The target is a PqqD family protein from Methylomarinovum.

Target sequence (its residues are written without a prefix): MNRQQRYHIPDYVLFQQLENETVLLNLEDGYYYGLDDLGTRIWQMLKQGDSLGECLEWILENYEVSPEQAEKDLEALIRHMTEKGLIEPAGS

Starting antibody Fv (heavy chain H: and light chain L:, each numbered sequentially): VH: QVKLVESGGGVVQPGRSLRLSCEASGFTYNDNPMHWVRQAPGKGLEWVAVITFVGEKKYYADSVKGRFTISRDNSKNTVFMQMDSLRAEDTAVYYCHRIDYYLGRTFYYWGQGTLVTVSS VL: DIQMTQSPSTLSASVGDRVTITCRASQSIIDDLAWYQQKAGKAPKLLIYKGSSLESGVPSRFSGSGSETDFTLTISSLQPDDVATYYCQQHRSPSLTFGQGTKVEIK

Modelled complex:
């Protein structure tokens, strides 16, 4: 994991609160992508310009999880969002 | 409970028309893309059409372009497929099908299907 | 459209055999691939999503592997209940496409 990596949000991705759910709307593919509490927080951190290292530190401070599991879970989430065009790597 | 229910199938002669409906219920958001997929007797699954969210993008398989029209009535949570100029090769079970991305998970939904038979 | 080439079209094996089914996409679909089992008269049943993730309630003898263009469904020890037709589905593009299907039979 590159802990210095930052991401930007494509203009076609919108954040919405729908009743009891937080979702991202990708206007290019027409899908809503539902987020859990962790996904919502990480998304908001990435949108603010936080690095993966900062996201990982937040997870470790707020969840009872090993550093190895937290890194694995964060990597999976970032991979998922990137593959769906919900985030893009920013230049570092 | 989420559910997709197709209706409108039946037996018709070649060249005639049918309108299929797919009613969705129990979904948190109704505006995700909805697909039609068909399966001719003894054959594989064939994608037919999709209608996307409010951008109103519609895509069709080459085998049905110009003959089938997909549409949506969000007030009824229903997707339609108008099938004109039906041919014997359109004989199939027609499923509505939806994919939802939620909580880092992908969900796949299918209706039970409605049978369309085109024969003279 | 993204074409999915599935093989073999039919497969006959003994109970307990390891069975593999492959799908190849005409272009990268990353991991937007599902595997379905279909028994006669029923809608497809999801087995594997995201190329390799096992659906809840599906026996652990089923597994998926691969990414990008080449994907494999494996049944580690074929059982009588596994007699069915299997399909891969890509959902990377708005126009979904399916493999041609693999009919699995027991000798």

None of these binders has been made or tested, and every structure and binding effect described here is a prediction.

The first mutant combines H:P33A and H:Y102P. In the parent, H:P33 of CDR-H1 rests against target G30 and Y31, while H:Y102 of CDR-H3 lies against E21 and G34 and hydrogen-bonds to E21. This mutant is predicted to bind more weakly than the parent, and it is dropped. Its placement on the target is too uncertain to read contacts from. Removing one proline and adding another could disturb both loops, but the two effects cannot be separated.

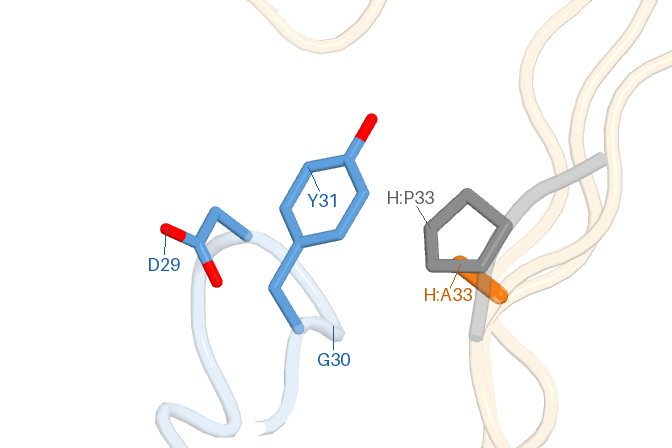
H:P33A beside target D29, G30 and Y31, with the old side chain in gray, the new one in orange and target residues in blue. The close-ups each come from a single predicted structure, whose polar contacts are dashed; the text follows the consensus of the predictions, so the two can differ.

H:Y101S changes a CDR-H3 tyrosine that nestles against target Y31, Y33 and K84 and makes a main-chain hydrogen bond with G34. Predicted affinity is compromised, so the parent stays. No reliable binding geometry emerges. Serine is probably too small to cover the two target rings and the lysine side chain.

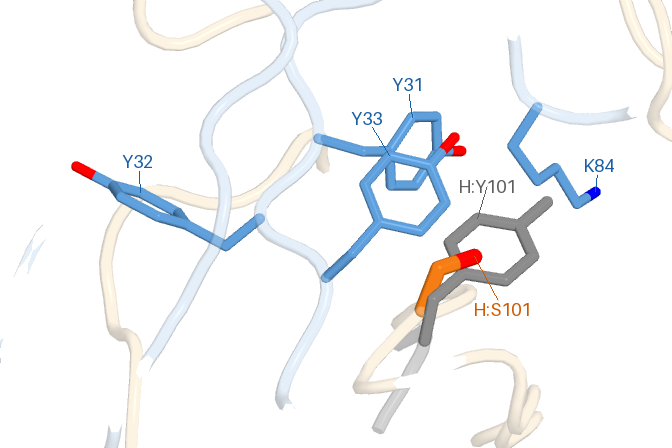
H:Y101S laid onto the parent's pose, with target Y31, Y32, Y33 and K84.

H:N32L replaces a CDR-H1 asparagine that touches target Y32 and hydrogen-bonds to its backbone. According to the prediction, the binder becomes worse at holding the target, and the substitution is discarded. The model cannot place this mutant with confidence. Leucine has no polar side-chain group, so it may leave the target backbone without a partner.

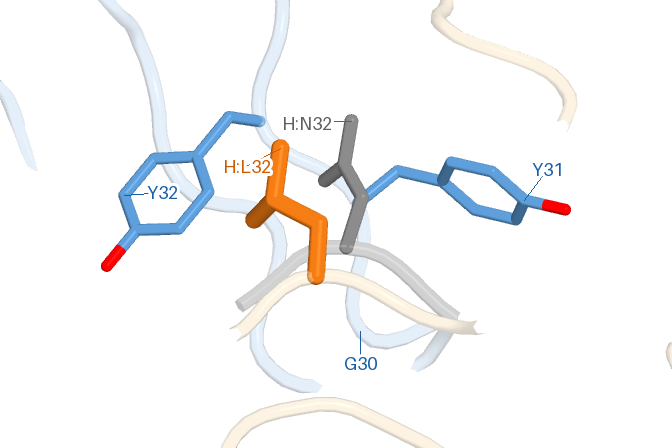
H:N32L laid onto the parent's pose, with target G30, Y31 and Y32.

H:N32D puts an acid of nearly the same shape in place of that asparagine, next to target Y32. With this substitution, the complex is expected to form less readily, and the asparagine stays. The pose is again uncertain. Neither aspartate nor leucine has asparagine's amide NH2, which suggests that the site needs a hydrogen-bond donor.

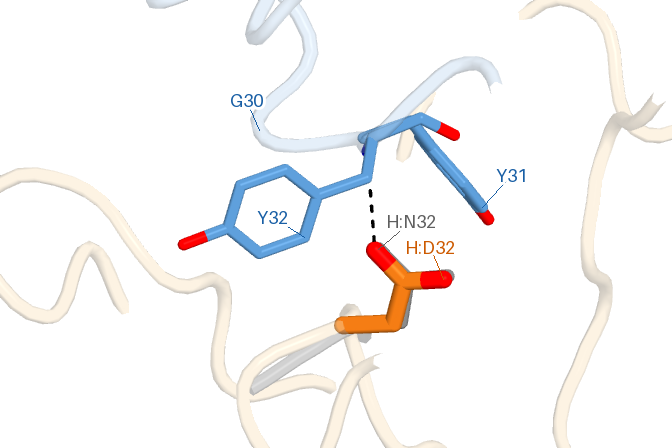
H:N32D with target G30, Y31 and Y32.

The next mutant pairs H:F53W with H:Y102N. H:F53 in CDR-H2 sits against target L25 and G30, and H:Y102 contacts E21 and G34. This mutant is predicted to bind on par with the parent, which is retained. The tryptophan only grazes Y32, and the asparagine only grazes G34. Since both sets of contacts fade at no clear cost, neither original ring seems essential.

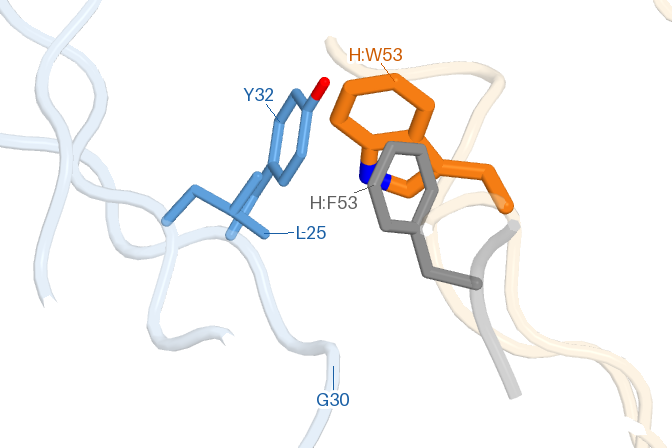
H:F53W with target L25, G30 and Y32.

H:Y101F removes just the hydroxyl from the ring that lies against target Y31, Y33 and K84. Computed affinity is reduced, and the tyrosine is kept. No dependable pose is found. An aromatic ring alone appears insufficient, so the hydroxyl may matter, although the parent's contacts show no specific partner for it.

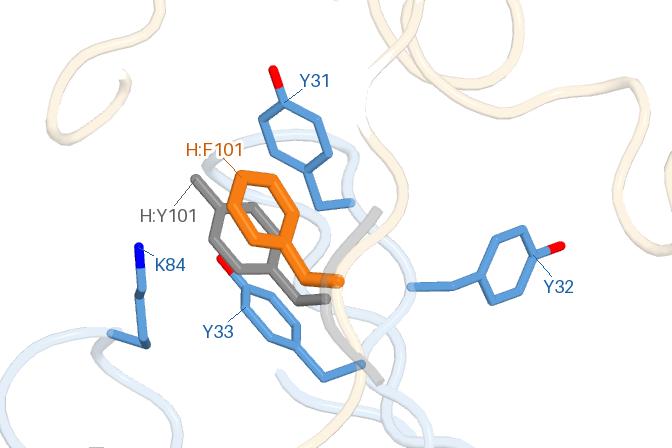
H:Y101F with target Y31, Y32, Y33 and K84.

L:D32E lengthens the CDR-L1 acid that forms a salt bridge with target K84. The prediction leaves the binder no better or worse at holding the target, so the parent stands. Glutamate keeps the salt bridge, while elsewhere H:D31 meets Y32 and H:T28 leaves E21. The flexible lysine can probably accommodate an acid of either length.

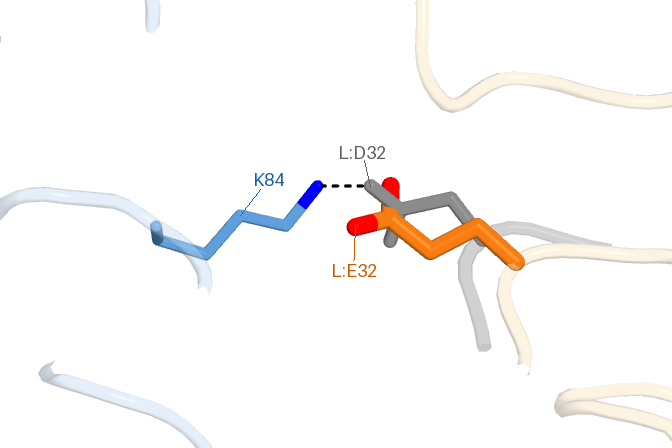
L:D32E with target K84.

H:Y29N and H:Y101W come together. H:Y29 of CDR-H1 covers a hydrophobic patch of target L18, V23 and Y32, and H:Y101 contacts Y31, Y33, G34 and K84. If the binder takes both, the complex is predicted to form less readily, and neither is kept. The mutant's position on the target is unresolved. Asparagine may leave the patch exposed and tryptophan may crowd its site, and either could be responsible.

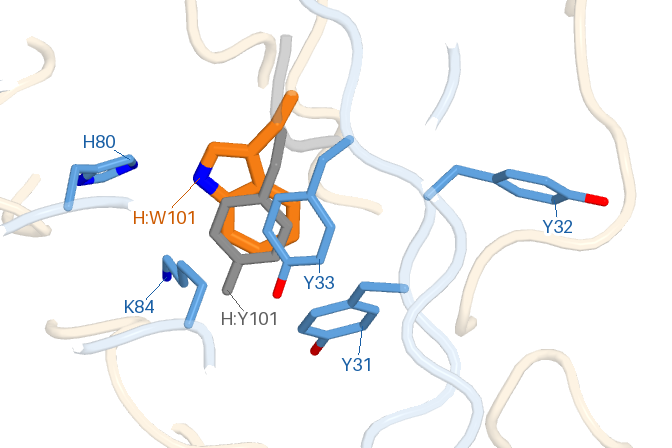
H:Y101W with target Y31, Y32, Y33, H80 and K84.

Another double mutant carries H:H35G and L:D32Q. H:H35 in CDR-H1 only brushes target Y31, and L:D32 pairs with K84. The mutant is expected to bind more weakly than the parent and is set aside. Its contacts cannot be assigned reliably. Neutral glutamine cannot make the salt bridge that both acids make, but glycine might also remove support beneath the heavy-chain loops, so the cause remains open.

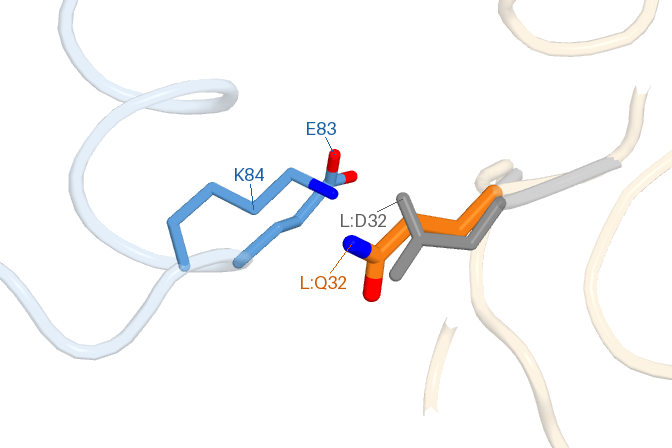
L:D32Q laid onto the parent's pose, with target E83 and K84.

H:P33V is combined with L:H91Y. The proline lies against target G30 and Y31, whereas L:H91 in CDR-L3 has no consistent contact with the target. Modelled affinity is compromised, and the parent carries on. No convincing pose results. Both mutants lacking H:P33 fare worse, which would fit a role in shaping CDR-H1, but each also has a second substitution.

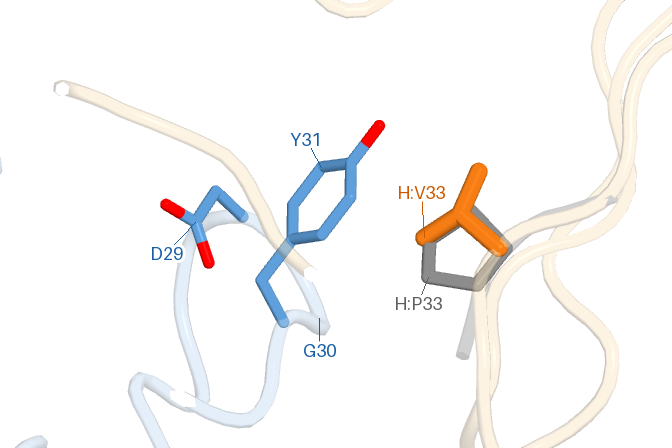
H:P33V laid onto the parent's pose, with target D29, G30 and Y31.

H:F53W now appears alone, enlarging the ring next to target L25 and G30. According to the prediction, the binder holds the target about as well as before, and phenylalanine stays. The tryptophan makes no lasting contact with the target, which again suggests that packing at this position contributes little.

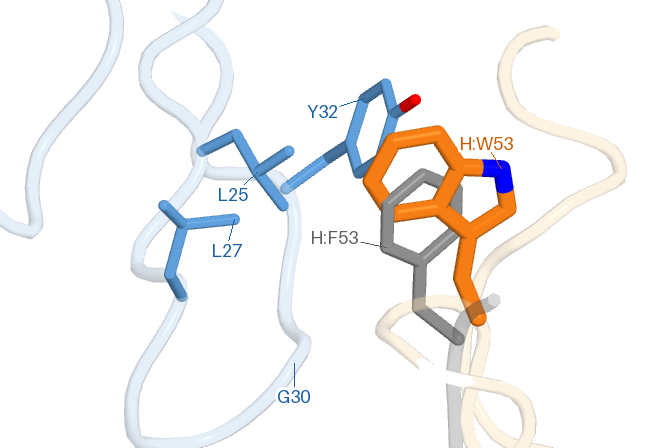
H:F53W with target L25, L27, G30 and Y32.

H:F53L puts a smaller, aliphatic side chain at the same spot beside target L25 and G30. The complex is expected to form as readily as the parent's, and the substitution is not adopted. Leucine touches L25 and Y32, while H:L103 loses its main-chain hydrogen bond with G34. The position seems to accept hydrophobic residues of quite different sizes.

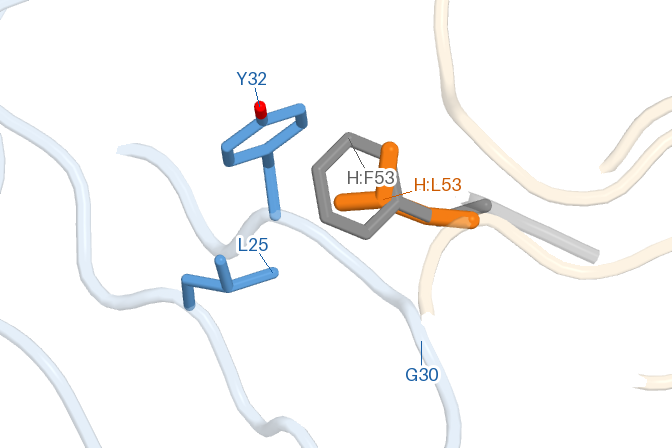
H:F53L with target L25, G30 and Y32.

H:Y101V places a short, branched hydrophobe where tyrosine meets target Y31, Y33 and K84. This mutant is predicted to bind more weakly than the parent and goes no further. The model settles on no clear arrangement. Valine offers neither the reach nor the polar tip of tyrosine, and hydrophobicity alone does not appear to satisfy the site.

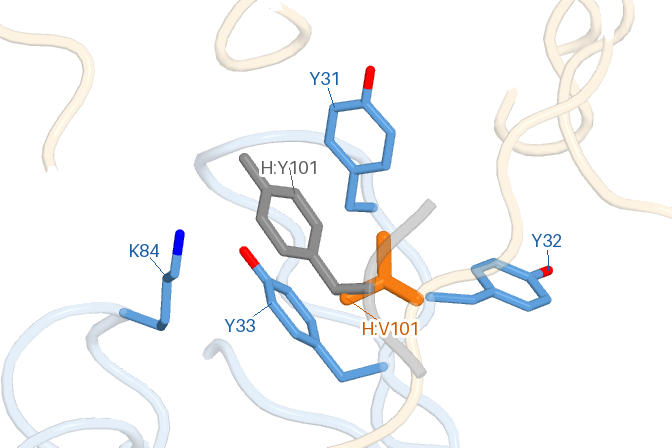
H:Y101V with target Y31, Y32, Y33 and K84.

H:G104L adds a side chain to a CDR-H3 glycine that makes only glancing contact with target H80. Predicted affinity is greatly improved, and this mutant becomes the parent. The leucine settles against A76 and H80 on the target helix, and the backbone of neighboring H:L103 gains a hydrogen bond to H80. The likely explanation is that leucine buries helix surface that glycine left uncovered, steadying the loop as it does so.

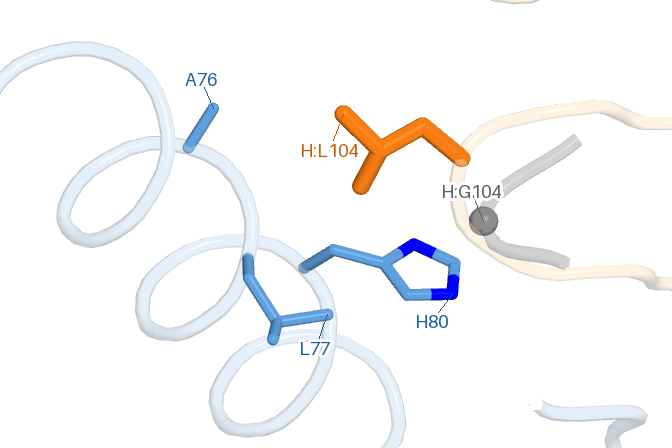
H:G104L with target A76, L77 and H80.

On this parent, H:Y101D puts a negative charge in place of the ring that contacts target Y31, Y33 and K84. The prediction makes the binder worse at holding the target, so tyrosine remains. Aspartate forms a salt bridge with K84 and keeps the contact with Y33 and the main-chain bond to G34, but it loses Y31 and the pose shifts.

In the new arrangement H:Y102 hydrogen-bonds to E21 and H:L103 reaches Y33 and L77. However, H:N32 and H:L103 lose their hydrogen bonds to the backbone of Y32 and G34, respectively, and H:P33 leaves G30. A new charge pair apparently cannot make up for the tyrosine's fit and the hydrogen bonds along the target strand.

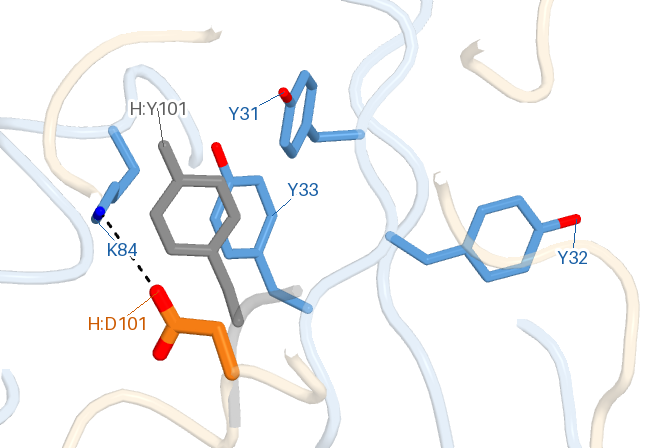
H:Y101D with target Y31, Y32, Y33 and K84.

L:D31N neutralizes a CDR-L1 aspartate that sits near another acid, target E83. With it, the complex is predicted to form about as readily, and the parent is unchanged. The asparagine makes only marginal contact with E83. The original repulsion is probably mild, perhaps because water screens it.

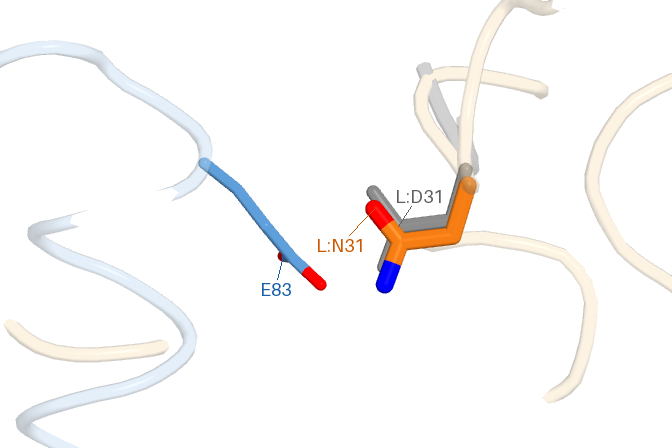
L:D31N with target E83.

H:L103G is paired with L:I30Y. H:L103 in CDR-H3 lies against target L35 and D36, and its backbone hydrogen-bonds to G34 and H80. L:I30 in CDR-L1 touches E83. The mutant is expected to bind far more strongly than the parent, and both substitutions are carried forward.

Glycine retains both backbone hydrogen bonds, and the new tyrosine rests on E83. H:Y102 now reaches D36 and H:N32 packs against Y32, while H:Y29 loses L18. Glycine may let the loop sit more comfortably, or tyrosine may cover the helix better. The contacts do not explain the size of the gain, and neither substitution is examined alone.

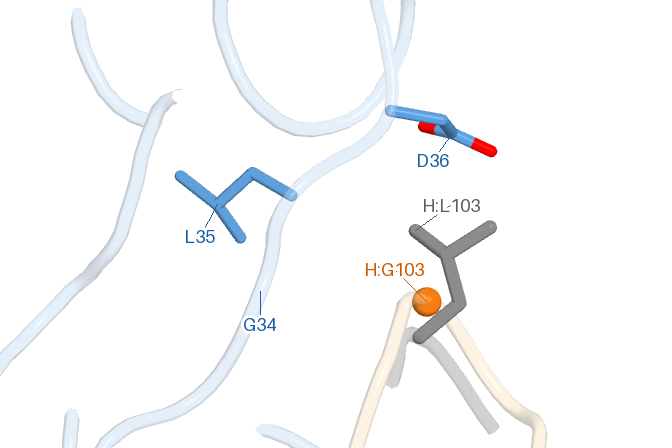
H:L103G with target G34, L35 and D36.

H:T52I changes a CDR-H2 threonine that just skims target D29. Computed affinity is improved, and the substitution is kept. Isoleucine packs against G30, which H:P33 no longer touches, and H:Y29 gains a hydrogen bond to the backbone of G34. Because G30 has no side chain, a larger nonpolar residue can plausibly lie close against the target backbone here.

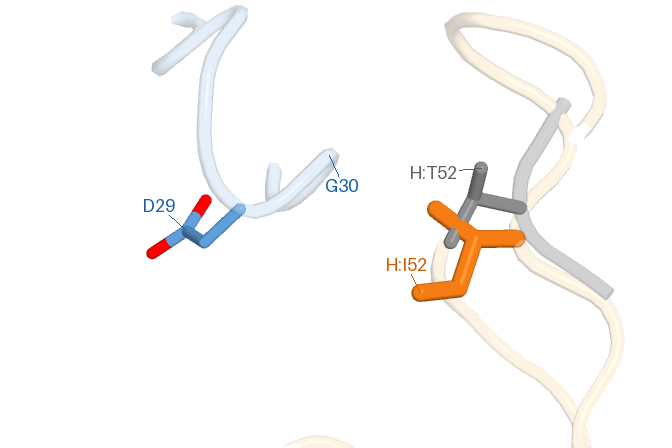
H:T52I with target D29 and G30.

This mutant is the best design overall. It carries H:T52I, H:L103G, H:G104L and L:I30Y, has a confidently modelled interface, and is predicted to bind far better than the starting antibody.

Final sequence: VH: QVKLVESGGGVVQPGRSLRLSCEASGFTYNDNPMHWVRQAPGKGLEWVAVIIFVGEKKYYADSVKGRFTISRDNSKNTVFMQMDSLRAEDTAVYYCHRIDYYGLRTFYYWGQGTLVTVSS VL: DIQMTQSPSTLSASVGDRVTITCRASQSIYDDLAWYQQKAGKAPKLLIYKGSSLESGVPSRFSGSGSETDFTLTISSLQPDDVATYYCQQHRSPSLTFGQGTKVEIK

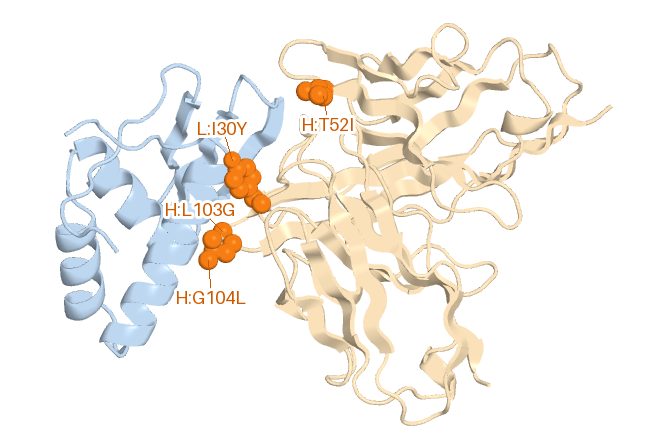
The whole final complex, with the target in pale blue, the binder in pale orange and the side chains that differ from the start as orange spheres.

The predictions favor a binder that grips both the target strand from G30 to L35 and the helix from A76 to K84. Tyrosine at H:101 bridges the two, contacting Y31, Y33 and K84 and, in the final model, hydrogen-bonding to K84. Along the strand, they favor asparagine at H:32 for the backbone of Y32, and main-chain hydrogen bonds from H:101 and H:103 to G34. Isoleucine at H:52 covers G30, and H:V54 and H:K57 contact the adjoining turn.

On the helix, the clearest predicted gain comes from leucine at H:104, which ends up against A76, L77 and H80. Glycine at H:103 and tyrosine at L:30 are favored as a pair. Either acid at L:32 can partner K84, while L:R92 hydrogen-bonds to the backbone of E83. H:53 tolerates several hydrophobic side chains, and neutralizing L:D31 makes little difference.

The predictions argue against replacing H:Y101, even with phenylalanine or with an acid that reaches K84, and against losing the amide of H:N32. They also suggest keeping H:Y29, H:P33 and the charge at L:32, though that evidence comes only from double mutants.